The surface this binder covers is mostly a sheet of strands on PduA, a propanediol utilization protein from Bacillota. Hydrophobic side chains lie across it, interspersed with glutamates and asparagines, and the site extends to a neighbouring helix and the C-terminal tail. The binder is a nanobody (VHH), with three binding loops, CDR1 to CDR3, carried on a framework.

Target sequence: MQALGFIETRSLTASIEASDVMTKTADVWVVGTEKIGSGLVNVVIQGDVDAVTAAVKAGEAVAKEIGEVYAVNVIPRPHDDIAKILPSI

Starting design: EVQLVESGGGLVQPGGSLRLSCAASGFSDYFLLSIHWVRRAPGKGEELVARILSYDGSTYYADSVKGRFTISADISKNTAYLQMNSLRVEDTAVYYCARGIVGYDSSGNWKLTHHWGQGTLVTVSS

In silico complex, binder last:
């Protein structure tokens, strides 16, 4: 199971630039983009933990120069974290 | 398939309180990324009110509601809440719940989907 990373920004422009930088910085793929309205965009990427960590760091840096960054995170083992979030059987 | 149903809206006086609920069904084989509350007031655009990340519980609030509104989630009931205190006339809006979900598609790749409820009306008036 690959790691997940995400960046939540206030600006569509910041999210586009962050996505571009993240995919050029490391071997990661965009899972998708969540557009909520009011300019709020969440970009989700996947890859090896090291790649995702490097990508999110680079993407956050460029996004902060363009707009507000509300959250960044790296989820190293999302399958394990899903089990922690969901009720056990 | 994921379905979202908001409830808890209604008429309340200024200074009052309401708790909105967002119940989800069809949640299976997905990683819940985030839960958002968005509102639309007449004559105004959409405003992100609050967001909670499912992974670490971190929250975001619009400046207009900080200190008055609290977002939370009850994973065992598959339900998210927005506690709204010290309500003002300016909080009058239709409130929508939205969820970002990451799951596998038929090819075994991660896929992000975004789901919205139908909205619940909150009216703050004397």

Residues are numbered sequentially along each chain, without an antibody numbering scheme. Every structure and binding outcome here is computed, and none has been measured.

Round 1 changes the binder's Phe31 to Met in CDR1 and Tyr55 to Arg in CDR2. Phe31 rests on the target's Ile75 and Ile82, and Tyr55 on its Asn73 and Ile75. Is predicted binding stronger or weaker than for the starting design?

Result: Weaker, and the variant cannot be placed reliably on the target. Removing two rings and bringing a charge near the isoleucines may spoil a hydrophobic patch. The starting design stays.

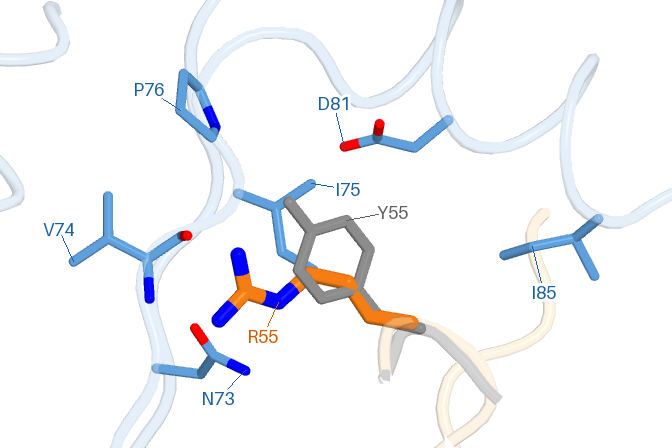
Tyr55 to Arg is overlaid on the earlier pose near target Asn73 and Ile75, with the old side chain gray, the new one orange and target residues blue. Each close-up shows one of several predicted models, with close polar atoms joined by dashes; only those that persist from model to model count as bonds in the text.

Round 2 changes the binder's Ser54 to Val in CDR2 and His114 to Leu in CDR3. Ser54 grazes target Ile85, while His114 lies against target Glu34 and hydrogen-bonds to it. Is the predicted effect an improvement or a regression?

Result: A regression, with no dependable model of the complex. Leucine cannot make histidine's hydrogen bond, but the pair does not show that either substitution is harmful alone. Neither is kept.

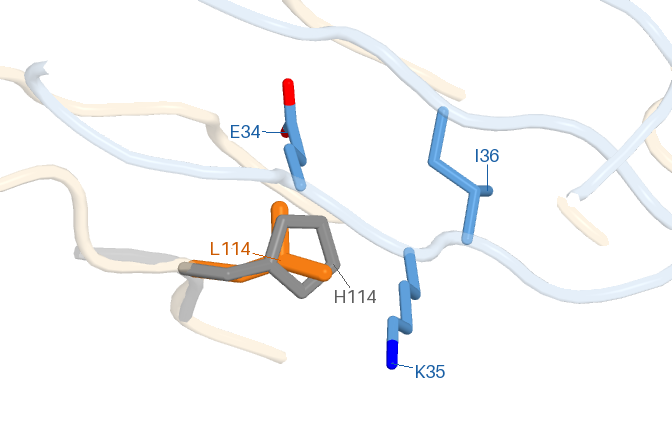
His114 to Leu is overlaid on the earlier pose beside target Glu34, Lys35 and Ile36.

Round 3 changes the binder's Phe27 to Ile in CDR1 and Gly100 to Ala in CDR3. Phe27 has no consistent partner, and the Gly100 backbone hydrogen-bonds to target Glu34. Is binding predicted to be lost?

Result: Yes, predicted binding declines, and the starting design stays. The variant's position is uncertain, so contacts cannot explain the drop.

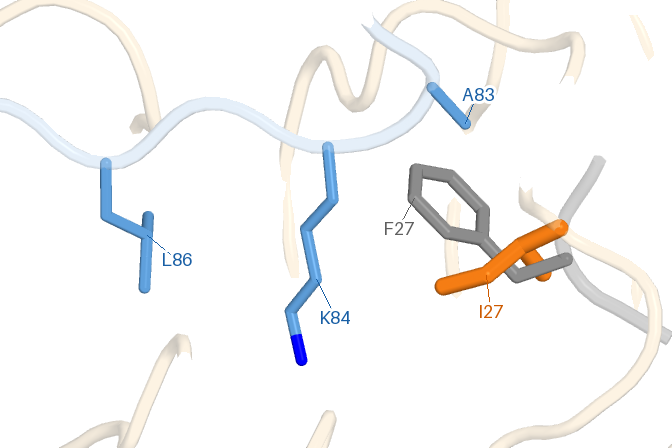
Phe27 to Ile appears with target Ala83, Lys84 and Leu86.

Round 4 changes the binder's Gly100 to Leu and His114 to Leu. Both old residues hydrogen-bond to target Glu34. Which word fits the modelled binding, stronger or weaker?

Result: Stronger, and both leucines are carried forward. Leu100 sits against the target's Glu34 and Asn42, and Leu114 against its Glu34 and Ile36. Covering the glutamate's carbon stem and the nearby isoleucine may outweigh the lost hydrogen bonds. Leu114 also appears in the losing pair of round 2, so the accompanying substitution matters.

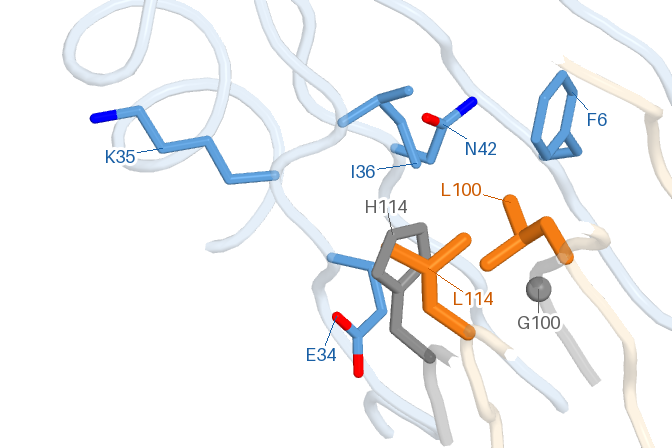
Gly100 to Leu and His114 to Leu appear with target Glu34, Ile36 and Asn42.

Round 5 changes the binder's Arg51 to Gly in CDR2 and Val102 to Ile in CDR3. Arg51 forms a salt bridge, a pairing of opposite charges, with target Glu8, and Val102 touches target Leu4. Is this an improvement or a regression over the best design so far?

Result: A predicted regression, with no clear placement, so both are dropped. Losing the salt bridge is a likely cause, though the bulkier isoleucine could contribute.

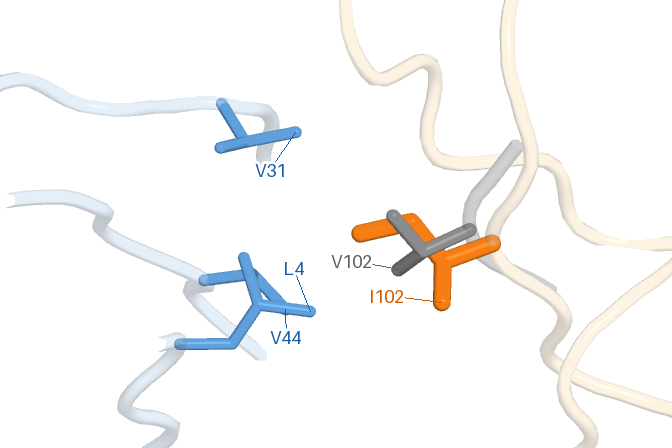
Val102 to Ile is shown with target Leu4, Val31 and Val44.

Round 6 changes only the binder's Leu112 to Tyr. This CDR3 leucine nestles against the target's Gly32, Thr33, Glu34 and Val44. Does binding suffer?

Result: Yes, predicted binding falls sharply, and no convincing complex emerges. A leucine lying along the target's strand probably leaves too little room for a long, rigid ring with a polar tip. Leu112 stays.

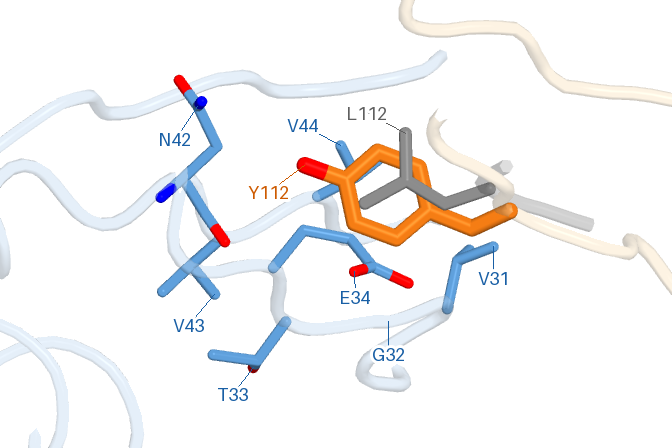
Leu112 to Tyr is shown with target Gly32, Thr33, Glu34 and Val44.

Round 7 changes the binder's Phe31 to Val and Leu100 to His. Phe31 now meets the target's Ile75 and Ile85, and Leu100 its Glu34 and Asn42. Is computed binding stronger or weaker?

Result: Far weaker, with no trustworthy placement, and both are discarded. Valine may be too short for its patch, or histidine may fit poorly in leucine's space. The two effects cannot be separated.

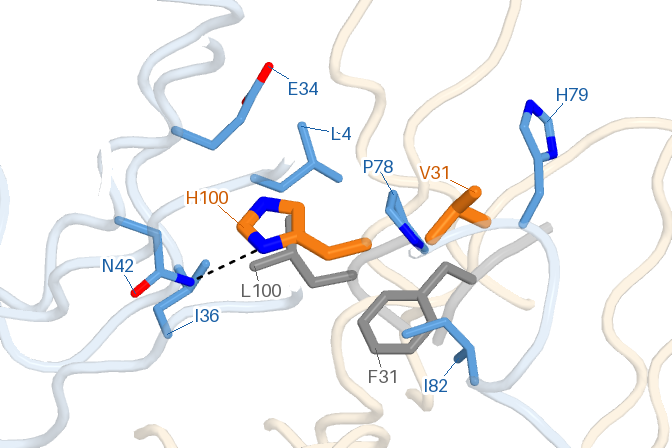
Phe31 to Val and Leu100 to His appear with target Glu34, Asn42, Pro78 and Ile82.

Round 8 changes the binder's Arg51 to Asn, altering only the partner of target Glu8. Is this an improvement or a regression?

Result: A large predicted regression, and the binding geometry becomes uncertain. Asparagine is short and neutral, so this lone substitution suggests that arginine's reach, charge or both help anchor the binder. Arg51 stays.

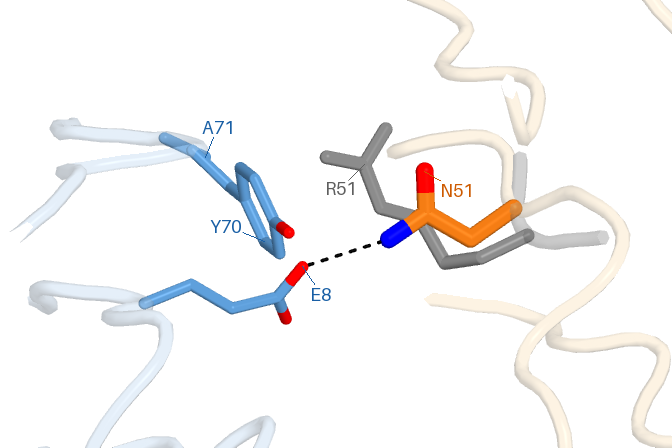
Arg51 to Asn is drawn with target Glu8, Tyr70 and Ala71.

Round 9 changes the binder's Arg51 to Tyr and Tyr55 to Thr. Arg51 pairs with target Glu8, and Tyr55 leans on target Asn73. Is binding lost?

Result: Yes, expected binding drops steeply, with no reliable arrangement, and neither is kept. Tyrosine offers bulk without positive charge, which again points to the salt bridge, although the threonine may share the blame.

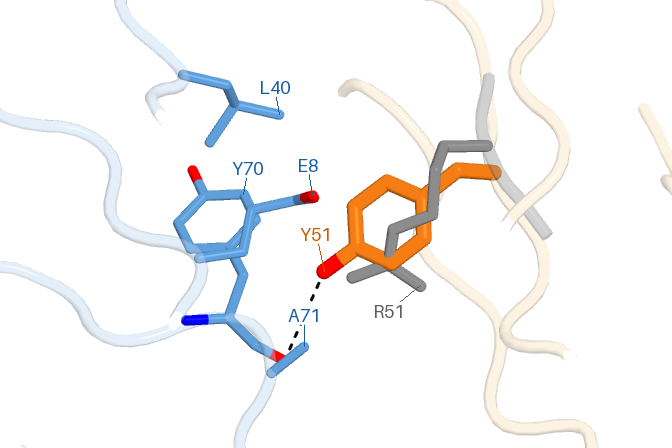
Arg51 to Tyr is drawn with target Glu8, Leu40 and Tyr70.

Round 10 changes the binder's Ser54 to Thr. In the best design so far, the serine touches Ile89 at the end of the target's tail. Is predicted binding stronger or weaker?

Result: Stronger, and Thr54 is carried forward. It still touches target Ile89, where its extra methyl group may suit the hydrophobic surface. Elsewhere, binder Phe31 gains contact with target Pro78, and binder Tyr104 meets and hydrogen-bonds to target His79, so some of the benefit may be indirect.

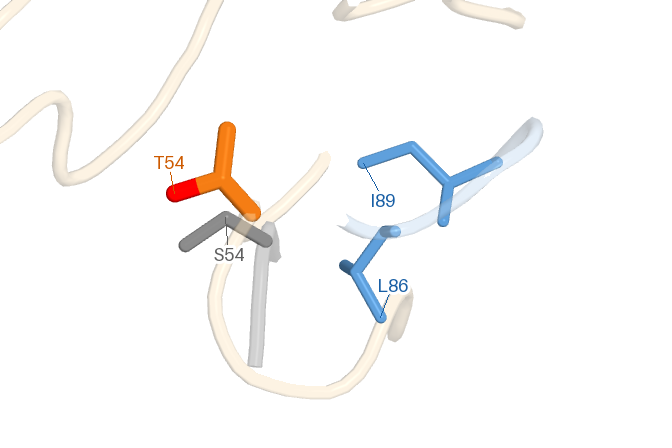
Ser54 to Thr appears with target Leu86 and Ile89.

Round 11 changes the binder's Lys111 to Gly in CDR3. The lysine only brushes target Val31. Is this an improvement or a regression?

Result: A predicted regression, so Lys111 stays. Glycine also brushes target Val31, but binder Tyr104 loses target His79, and binder Trp110 leaves target Gln2 while gaining a hydrogen bond to target Gln46. Glycine's flexibility may unsettle the loop that presents these rings.

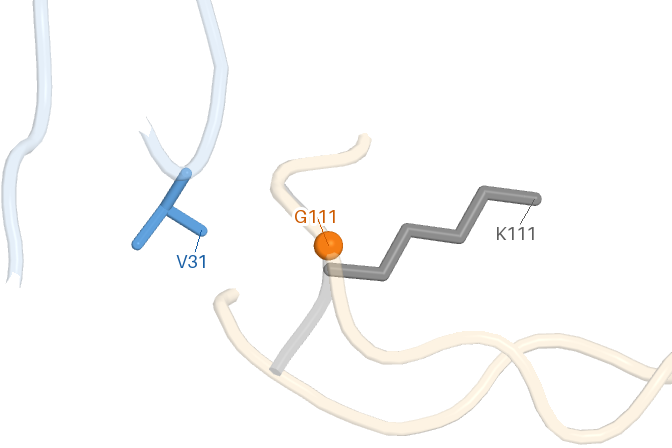
Lys111 to Gly appears beside target Val31.

Round 12 changes the binder's Tyr55 to His together with Lys111 to Gly. Tyr55 now rests on target Ile75, and Lys111 skims target Val31. Does binding decline?

Result: Yes, computed binding declines greatly, and both are dropped. His55 touches target Asn73 instead, Gly111 still skims target Val31, and the CDR3 contacts with target His79 and Gln2 vanish again. The loss exceeds that from glycine alone, suggesting that the smaller, polar histidine is a poor partner for the isoleucine.

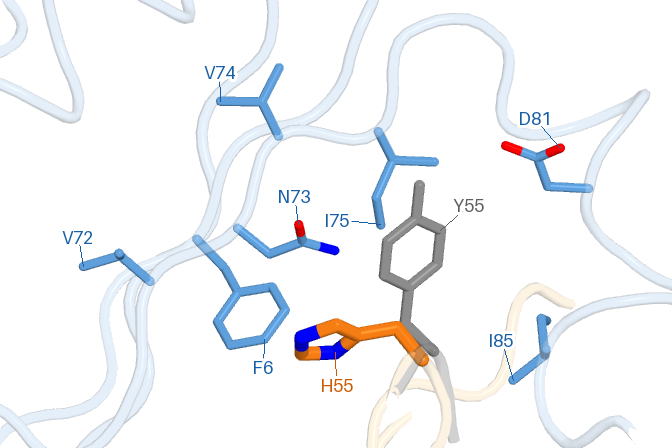
Tyr55 to His is shown with target Asn73, Val74 and Ile75.

Round 13 changes the binder's Phe31 to Ile and, in CDR2, Gly57 to Ala. Phe31 lies against the target's Pro78 and His79, while Gly57 just reaches its Ile89. Is modelled binding stronger or weaker?

Result: Stronger, and both are carried forward. Ile31 contacts target Leu4 and Pro78, and Ala57 remains in light contact with target Ile89. A branched side chain may fit better between the target's strand and helix, or alanine may steady CDR2. Neither can take sole credit.

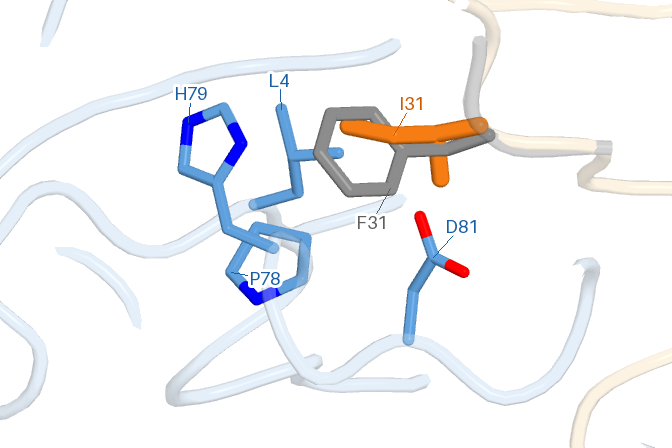
Phe31 to Ile is shown with target Leu4, Pro78 and His79.

Round 14 changes the binder's Ile31 to Thr and Arg51 to Lys. Ile31 touches target Leu4 and Pro78, and Arg51 bridges to target Glu8. Is this an improvement or a regression?

Result: A large predicted regression, without a credible bound structure, so neither is kept. Lysine retains the charge but lacks arginine's forked hydrogen-bonding tip, while threonine puts a hydroxyl on a hydrophobic patch. Either could be responsible.

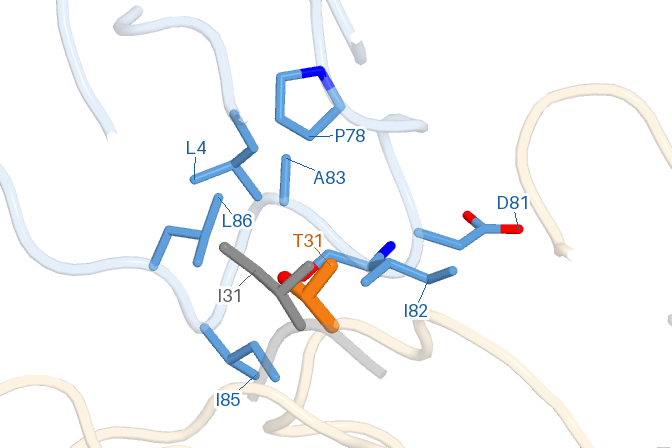
Ile31 to Thr is drawn with target Leu4, Pro78 and Ile82.

Round 15 changes the binder's Leu100 to Phe and Thr113 to Leu, both in CDR3. Leu100 sits on the target's Glu34 and Asn42, and Thr113 grazes that glutamate. Is binding lost?

Result: Yes, predicted binding falls markedly, and both are discarded. Phe100 keeps leucine's partners and adds target Val44, but Leu113 has no stable contact. Binder residues Ile31, Trp110 and Leu112 lose target Leu4, Gln2 and Val31, respectively. The larger ring may wedge the surfaces apart.

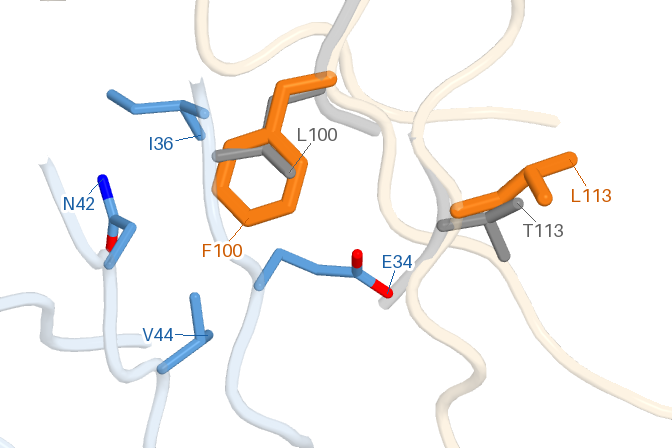
Leu100 to Phe and Thr113 to Leu appear with target Glu34, Asn42 and Val44.

Round 16 changes the binder's Ser28 to Leu in CDR1 and Leu112 to Val. Ser28 has no regular partner, whereas Leu112 covers the target's Val31 through Glu34 and its Val44. Is expected binding stronger or weaker?

Result: Far weaker, and neither is kept. Leu28 finds no regular partner either, and Val112 loses target Thr33 and Glu34 while holding the rest. Valine is probably too short. Together with round 6, this suggests a site sized for leucine.

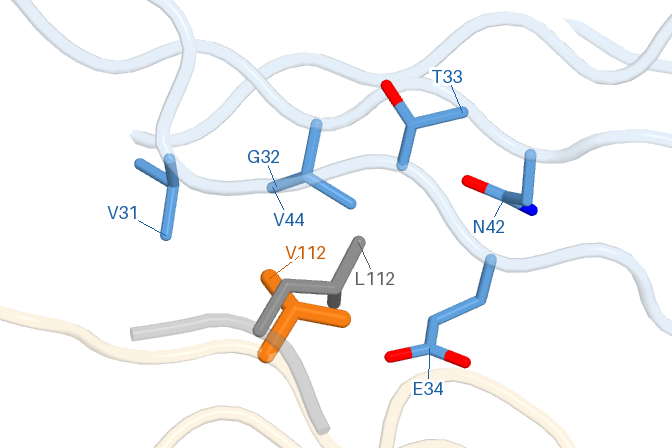
Leu112 to Val appears with target Val31, Thr33, Glu34 and Val44.

Round 17 changes the binder's Thr54 to Val and Tyr55 to Ile. Thr54 now touches target Leu86, and Tyr55 touches target Ile75 and Ile82. Is this an improvement or a regression?

Result: A predicted improvement, and both are carried forward. Val54 meets target Ile85, and Ile55 meets target Asn73 and Ile75. The binder's own Ile75, in the framework, trades target Leu86 for Ile89 and gains a backbone hydrogen bond with target Pro87. The two hydrophobic side chains may help seat the tail. Val54 also occurs in round 2's losing pair, so any benefit may depend on its surroundings.

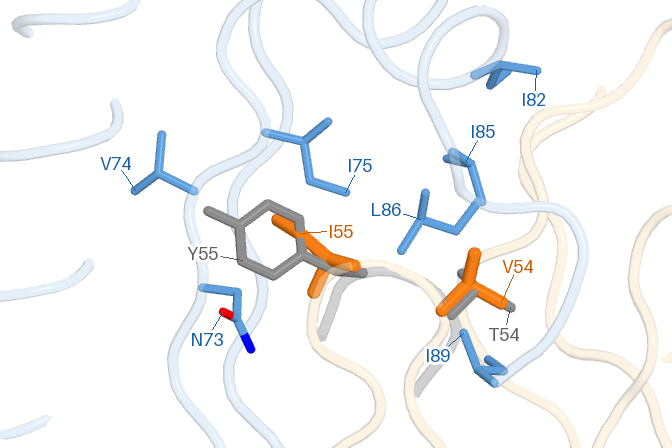
Thr54 to Val and Tyr55 to Ile are shown with target Asn73, Ile75, Ile85 and Leu86.

Round 18 changes the binder's Leu53 to Pro in CDR2. The leucine rests on target Phe6. Does binding suffer?

Result: Yes, modelled binding drops heavily, and Leu53 stays. Proline makes no lasting contact, and the binder shifts. Its Leu48 and Arg51 gain contacts with target Ser38 and Glu8, but its Ile31 loses target Leu4, and its Ala57 and Ala73 lose target Ile89. Proline probably both uncovers the phenylalanine and distorts the loop.

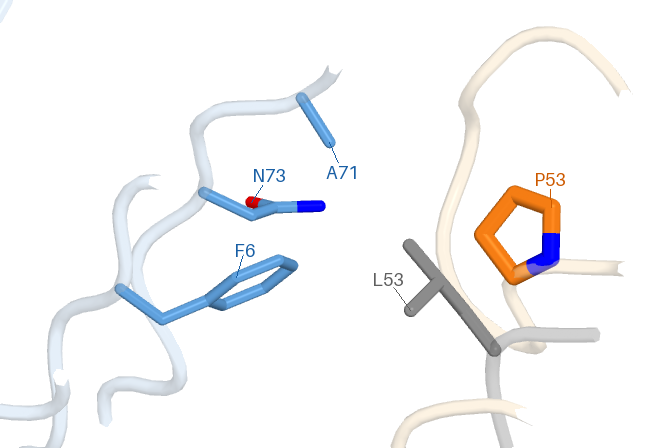
Leu53 to Pro is drawn with target Phe6, Ala71 and Asn73.

The overall best design comes from round 17. It is predicted to bind far better than the start, with a confidently modelled interface, and carries Phe31 to Ile, Ser54 to Val, Tyr55 to Ile, Gly57 to Ala, Gly100 to Leu and His114 to Leu.

Final design: EVQLVESGGGLVQPGGSLRLSCAASGFSDYILLSIHWVRRAPGKGEELVARILVIDASTYYADSVKGRFTISADISKNTAYLQMNSLRVEDTAVYYCARLIVGYDSSGNWKLTLHWGQGTLVTVSS

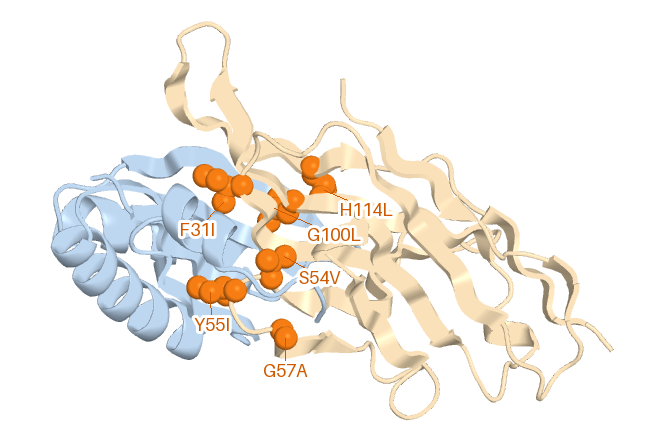
The whole final complex shows the target in pale blue and the binder in pale orange, with side chains that differ from the start as orange spheres.

Against this target, the predictions favor medium-sized aliphatic side chains around a preserved salt bridge, binder Arg51 to target Glu8. In CDR3 they favor leucines at 100, 112 and 114 surrounding target Glu34, alongside the unchanged Trp110 over target Leu4 and Val31 and Tyr104 bonded to target His79. Binder Ile31 suits target Leu4 and Pro78, binder Leu53 covers target Phe6, and binder Ile55 meets target Ile75. Compact Val54 and Ala57 on the binder touch the target's tail, which framework positions 73, 75 and 76 hold through backbone hydrogen bonds.

Many of these preferences come from paired substitutions, including the apparent dislike of polar residues at binder positions 31 and 55 and of rings at 100. The firmest warnings come from single substitutions: the predictions favor keeping the binder's Arg51 and avoiding tyrosine at 112, proline at 53 and glycine at 111.